Designing a minibinder against a PaaI family thioesterase

The target is a PaaI family thioesterase from Bacillales: MKTDTDYLDWLKDHFESSPYWKTLGISFHSLEKGDVCVKLVVTEKVKNINNTLHGGAIVSLLDVAISSTLRSLQPELVTTVSLTTNFINPAKLGKTVYATANVVSSKSRIQYVESEVLDEDGLIIANAVGVFSLIKKKD

The starting binder is: DRVLREYQRVRGALRDEEAIDLLIAIYPMYRNTLRQAARGLLDREQFERKMRRINDAFSELERLARRSGVSVEPIREFRRAAVEELERAYRAAQ

Backbone model:
């Protein structure tokens, strides 16, 4: 990649074309270096039996917010080591939810991170803290 | 939480889809920046860059609101609240 803009354009397409992102309906709401927001609509495919966003989909959105934020900062591949999640409020069927993440601390390949999910009204749906590792064999 | 109330007021007032999409991008980014500032993760240059991005987004939101005939005053109140909180968090972490 010759520029940050070229890399971020590639990154957007790379993640949005992923089978898992397509299956869950995840896309970027915004993408800048270190400033990433991903979104997901609560469709029939991702709801639980109570017509709210499934906890597994919430965890997935938190995870991808972190991984895409890390990938926006540097090209290394990332792997999840741990992700501890608090489920705070439900997200109802038909709503859109949004996730962001921050790197709290870096020690070599180890990234200490945080993430949160909000609904369209700014209500906190979930948050997480985690540990991610950078892998030097990039694409 | 004053910033959340101001956000919700603007959210309820907008009708233009482009404006609503931009507004929804502003609030999560505000919260993310607030956490970074409060944790002392931003040096002066980084904070100023994030503030410029947020202020540029607010200016565009005001433009879109004017285009659709919606009052900009709720947006200005939201902007004021958000900027004040970000600056307070940044200064407190110095």
């Amino acid at each position: 990649m010759k520029t940050d803009t070229d890399y971020l354009d590639w990154l957007k397409d790379h993640f949005e074309s992923s089978p898992y992102w397509k299956t869950l309906g995840i896309s970027f709401h915004s993408l800048e270096k270190g400033d990433v927001c991903v979104k997901l609509v609560v469709t029939e495919k991702v709801k639980n039996i109570n017509n709210t966003l499934h906890g597994g989909a919430i965890v997935s959105l938190l995870d991808v917010a972190i991984s895409s934020t890390l990938r926006s900062l540097q090209p290394e591949l990332v792997t999840t080591v741990s992700l501890t999640t608090n489920f705070i409020n439900p997200a109802k069927l038909g709503k859109t939810v949004y996730a962001t993440a921050n790197v709290v601390s870096s020690k070599s390949r180890i990234q200490y991170v945080e993430s949160e999910v909000l609904d369209e009204d700014g209500l906190i749906i979930a948050n997480a803290v985690g540990v991610f590792s950078l892998i030097k064999k990039k694409d | 939480d004053r910033v959340l109330r101001e956000y919700q007021r603007v959210r309820g007032a907008l009708r233009d889809e482009e404006a609503i999409d931009l507004l929804i991008a502003i609030y999560p980014m505000y919260r993310n920046t607030l956490r970074q500032a409060a944790r002392g993760l931003l040096d002066r240059e980084q904070f100023e860059r994030k503030m410029r991005r947020i202020n540029d987004a607010f200016s565009e939101l005001e433009r879109l609101a004017r285009r659709s005939g919606v009052s900009v005053e709720p947006i200005r109140e939201f902007r004021r609240a958000a900027v004040e909180e970000l600056e307070r968090a940044y200064r407190a972490a110095q």

All structures and binding outcomes here are computed rather than measured.

Binder Val10, in the first helix, makes no lasting contact with the target. Should we prioritize Val10→Ile when choosing binders to make?

Prediction: No particular reason; modelled binding is about the same. Isoleucine finds no steady partner either, so the starting design remains our baseline.

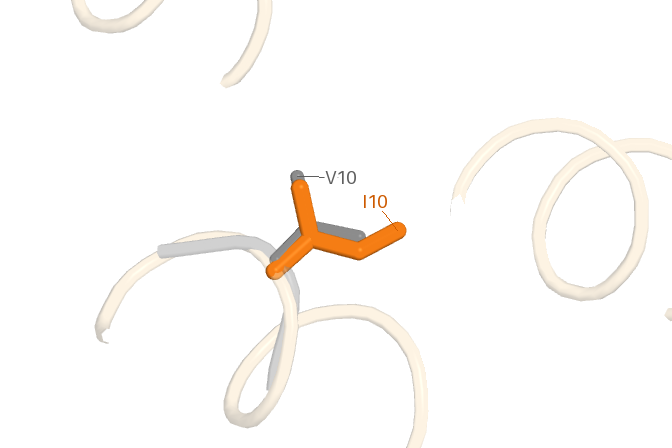
Val10→Ile, with the old side chain gray and the new orange; target residues, blue in other close-ups, are too distant to appear. These views use one predicted model apiece and draw its polar contacts as dashes; the description keeps to bonds found in a majority of the models.

Binder Asp21, in the second helix, hydrogen-bonds through its backbone to target His29. Is Asp21→Ser an improvement?

Prediction: No, computed binding is neither better nor worse. Serine keeps the bond, which needs no particular side chain. The baseline stands.

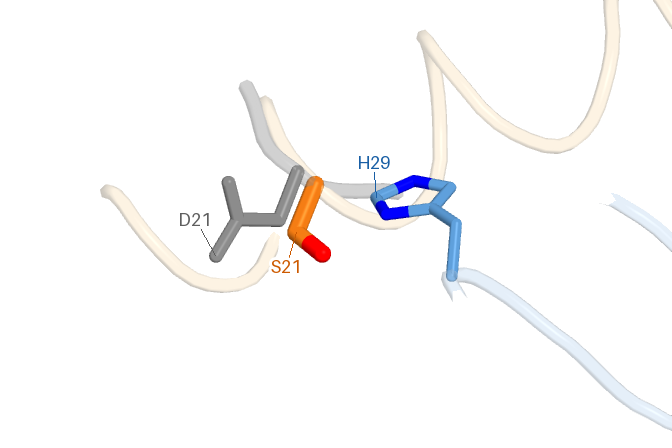
Asp21→Ser beside target His29.

Binder Asn32 rests against target Thr100 and hydrogen-bonds to Ala101 and Asn102, while binder Leu41, in a loop, touches target Val104. Does Asn32→Phe/Leu41→Ala strengthen the predicted hold?

Prediction: No, it weakens, and we drop the pair. Phenylalanine spreads across target residues 100–102 and 114–116 without the hydrogen bonds, and alanine loses Val104. Binder Lys50 also loses its salt bridge to target Asp35. Either swap could be responsible.

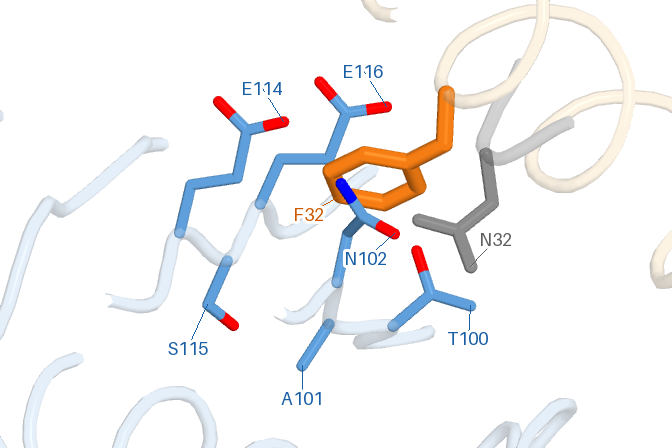
Asn32→Phe among target residues 100–102 and 114–116.

Binder Arg35 forms salt bridges with target Glu114 and Glu116. Does Arg35→Gln leave modelled binding unchanged?

Prediction: No, it goes down, so arginine stays. Glutamine manages only a hydrogen bond to Glu116, suggesting that this acidic strand prefers a positive partner.

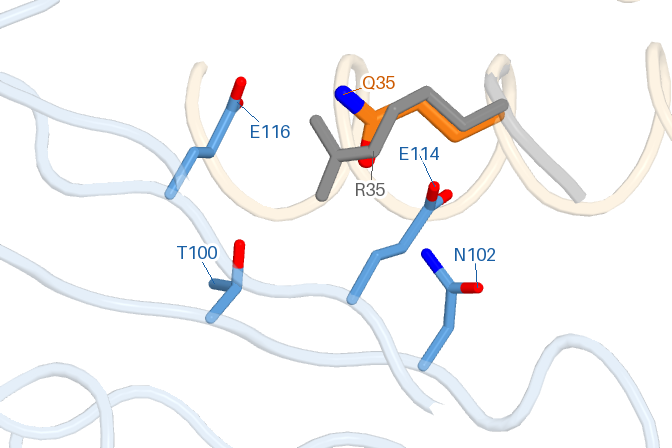
Arg35→Gln near target Thr100, Asn102, Glu114 and Glu116.

Binder Pro28 sits within the second helix, against target Leu118. Is Pro28→Ala worse than the baseline?

Prediction: No, it is expected to bind better and becomes the baseline. Alanine touches target Cys37. Binder Arg35 gains hydrogen bonds to target Thr100 and Asn102, while binder Asn32 and Gln36 lose theirs to Asn102. Proline disrupts helical hydrogen bonding, so removing it may let the helix settle better on the target's strands.

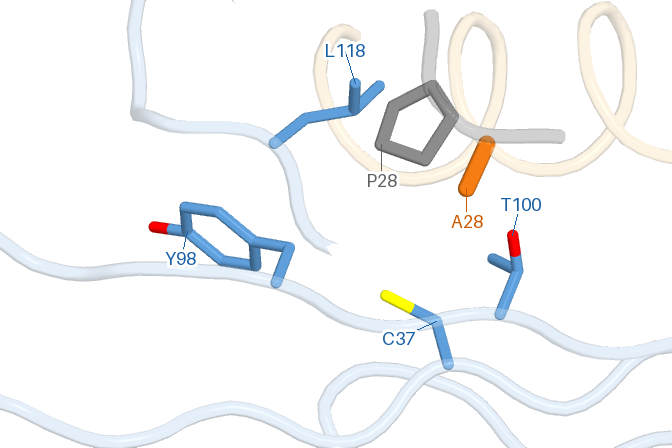
Pro28→Ala with target Cys37, Tyr98, Thr100 and Leu118.

In this baseline, binder Asp21 leans on target His29 besides making its backbone bond. What would you expect Asp21→Ser to do now?

Prediction: Probably nothing to binding. Serine trades the packing for another hydrogen bond to His29, apparently an even exchange, and we keep aspartate.

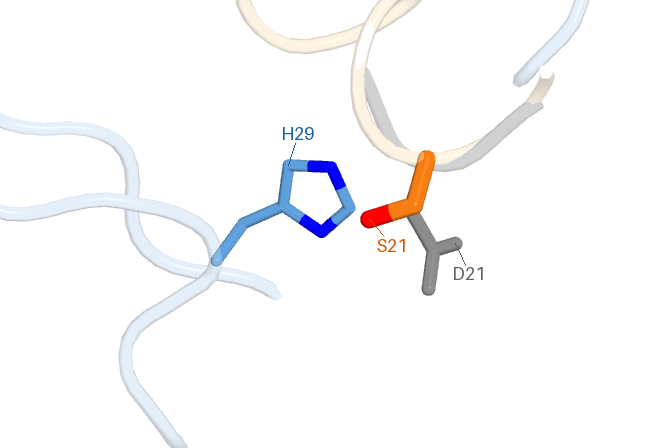
Asp21→Ser next to target His29.

Binder Ile24 touches target His29 and Tyr98; binder Arg39 lies against target Val104 and forms a salt bridge with Glu114. Should we prioritize Ile24→Leu/Arg39→Trp?

Prediction: No, set it aside; computed binding falls sharply. Leucine keeps Tyr98 but trades His29 for target Glu120. Tryptophan touches Val104 and Glu114 without pairing charges. Lost charge, added bulk or altered packing could each contribute.

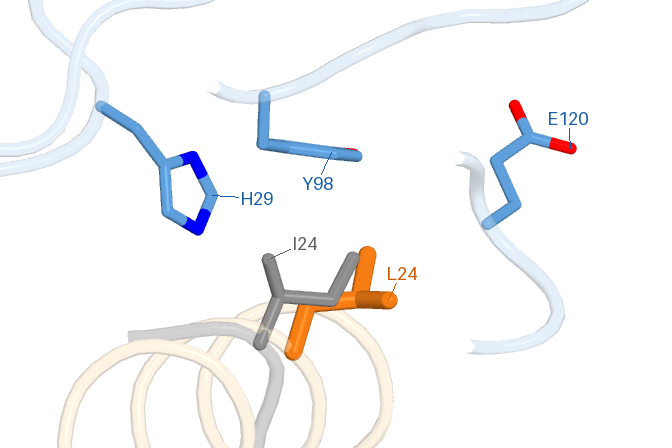
Ile24→Leu with target His29, Tyr98 and Glu120.

Binder Asn32 now bonds only to the backbone of target Ala101, and binder Leu41 still touches target Val104. Is Asn32→Val/Leu41→Asn an improvement?

Prediction: Yes, modelled binding improves, and both swaps join Ala28 in the baseline. Valine rests on target Thr100, while asparagine hydrogen-bonds to the Val104 backbone. Compact nonpolar packing and a bond to an available backbone group both plausibly help, but we cannot divide the credit.

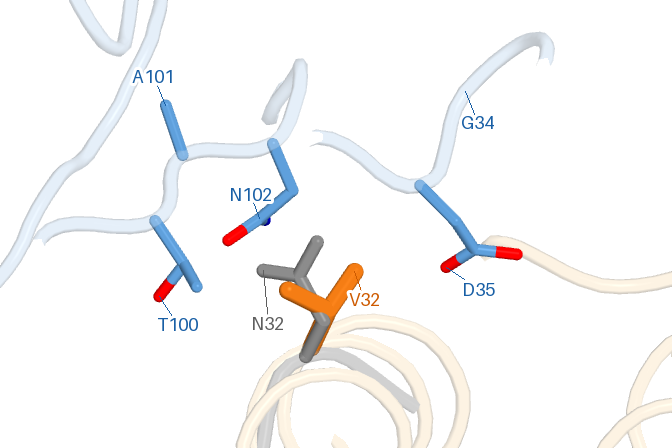
Asn32→Val near target Gly34, Asp35, Thr100, Ala101 and Asn102.

Binder Arg31 pairs with the charge of target Glu116 and lies along Leu118. Does Arg31→Asn strengthen the predicted hold?

Prediction: No, it becomes much weaker, so arginine stays. Asparagine scarcely reaches either partner, and binder Arg35 and Asn41 lose hydrogen bonds to the target. Arginine's length and charge probably anchor this region.

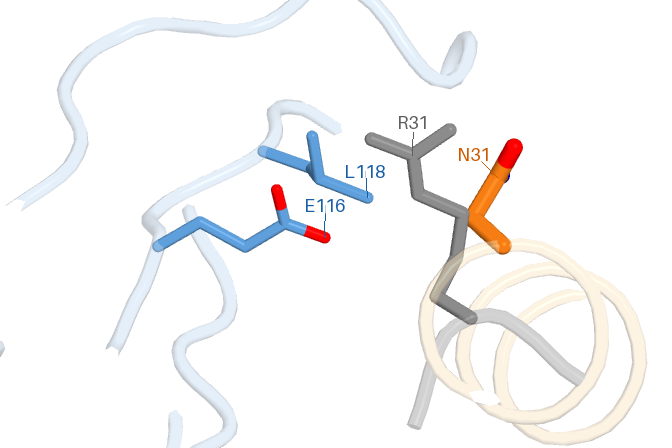
Arg31→Asn facing target Glu116 and Leu118.

Binder Ala25 only grazes target His29 and Ser30, while binder Arg39 meets target Val104 and Glu114. Does Ala25→Ser/Arg39→His leave computed binding unchanged?

Prediction: Yes, roughly, and the baseline stands. Serine hydrogen-bonds to His29; histidine keeps both neighbours, replacing the Glu114 salt bridge with a hydrogen bond. That bridge may be dispensable, unless serine is compensating.

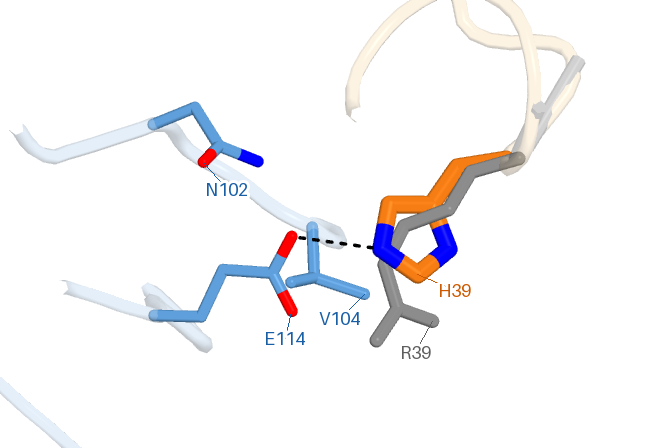
Arg39→His with target Asn102, Val104 and Glu114.

Binder Lys50, in the third helix, forms a salt bridge with target Asp35. Is Lys50→Tyr worse than the baseline?

Prediction: Yes, it is expected to bind worse, and we keep lysine. Tyrosine merely brushes target Lys33, so the lost charge pair is the likely cause.

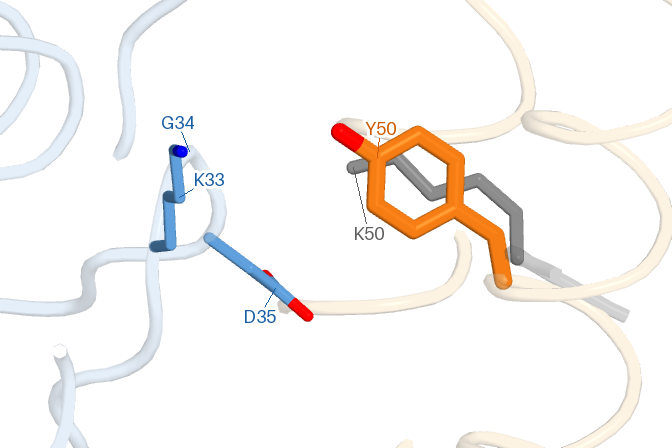
Lys50→Tyr near target Lys33, Gly34 and Asp35.

Binder Ala28 touches target Cys37. What would you expect from Ala28→Asn?

Prediction: Probably no change in binding, so alanine stays. Asparagine reaches target Cys37 and Thr100. Its tolerance suggests that the earlier gain came more from removing proline than from alanine's small size.

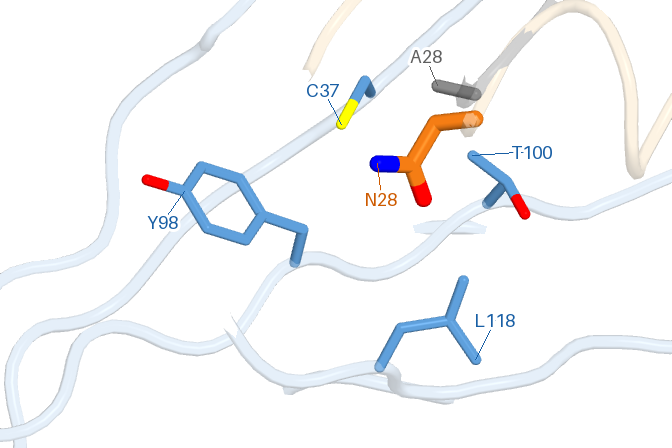
Ala28→Asn with target Cys37, Tyr98, Thr100 and Leu118.

Binder Arg11, in the first helix, forms a salt bridge with Glu120 in a target loop. Should we prioritize Arg11→Gln?

Prediction: No particular reason; modelled binding is comparable, and the baseline holds. Glutamine hydrogen-bonds to target Asp121 and the Glu120 backbone, so a neutral residue seems acceptable here.

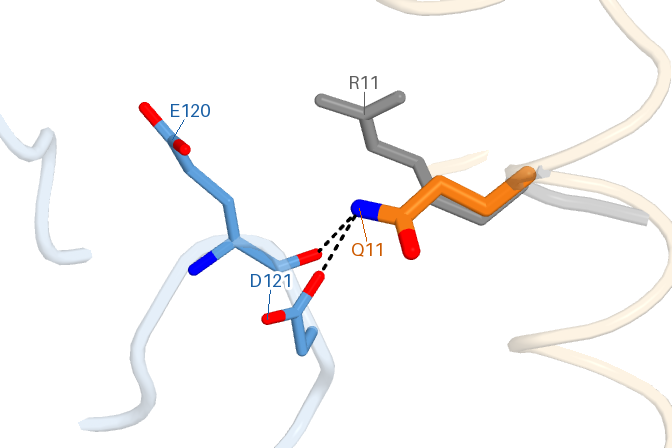
Arg11→Gln beside target Glu120 and Asp121.

Binder Ile24 rests on target His29 and Tyr98, and binder Arg31 engages target Glu116 and Leu118. Is Ile24→Trp/Arg31→Asn an improvement?

Prediction: No, it is a large regression in computed binding, and we discard it. Tryptophan adds contacts with target Leu118 and Gly122, but asparagine hardly reaches arginine's partners. Arg31→Asn alone also fares far worse, so it could explain the loss; tryptophan's own effect remains unclear.

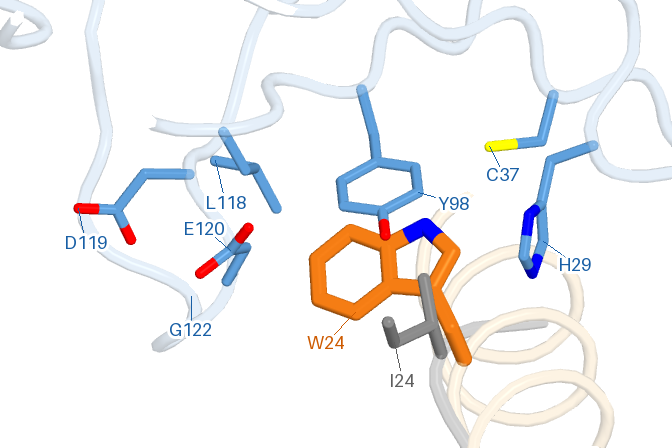
Ile24→Trp among target residues including His29, Tyr98, Leu118 and Gly122.

Binder Met29, in the second helix, touches target Asp35, and binder Asn41 bonds to the backbone of target Val104. Does Met29→Thr/Asn41→Phe strengthen the predicted hold?

Prediction: No, it weakens, and neither swap is kept. Threonine adds a hydrogen bond to Asp35, but binder Lys50 loses its salt bridge there. Phenylalanine touches Val104 without the backbone bond. Either loss might matter.

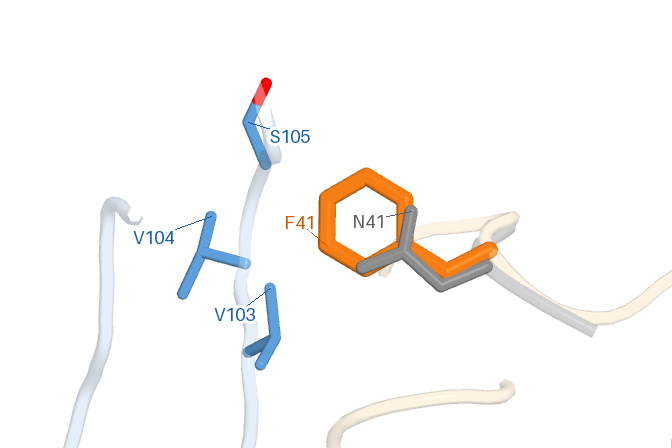
Asn41→Phe beside target Val103, Val104 and Ser105.

Binder Arg11 still pairs with target Glu120. Does Arg11→Gly leave modelled binding unchanged?

Prediction: Yes, about unchanged, and the baseline stays. Glycine makes no lasting target contact, which, together with the glutamine result, suggests that this salt bridge contributes little.

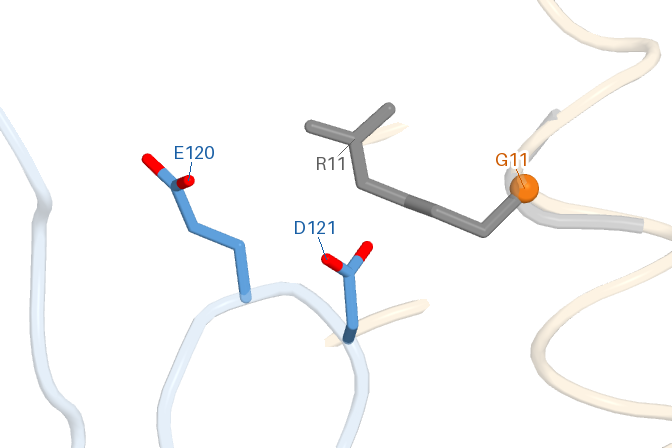
Arg11→Gly near target Glu120 and Asp121.

The best design carries Pro28→Ala/Asn32→Val/Leu41→Asn, has a confidently modelled interface and is predicted to bind far better than the start: DRVLREYQRVRGALRDEEAIDLLIAIYAMYRVTLRQAARGNLDREQFERKMRRINDAFSELERLARRSGVSVEPIREFRRAAVEELERAYRAAQ

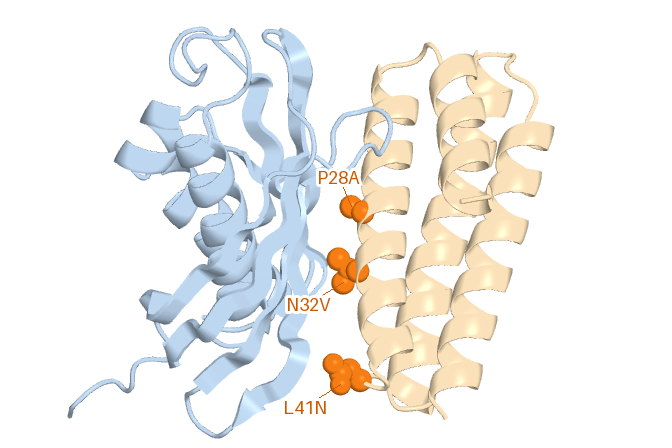
The final complex, with the target pale blue, the binder pale orange and the changed side chains as orange spheres.

What, then, does this target want? The predictions favor a proline-free helix across its strands, with long, positive side chains facing its acidic residues: binder Arg31 and Arg35 at target Glu116 and nearby Glu114, supported from the next helix by binder Lys50 at target Asp35. They favor alanine or asparagine at binder position 28, by target Cys37. They also favor, as a pair, compact binder Val32 on target Thr100 and polar binder Asn41 at the backbone of target Val104. Binder positions 10, 11 and 21 tolerate the swaps tried.

The predictions argue against neutral replacements at binder positions 35, 50 and especially 31. Large aromatics at binder positions 24, 32, 39 and 41 also deserve caution, though each appears only alongside another swap.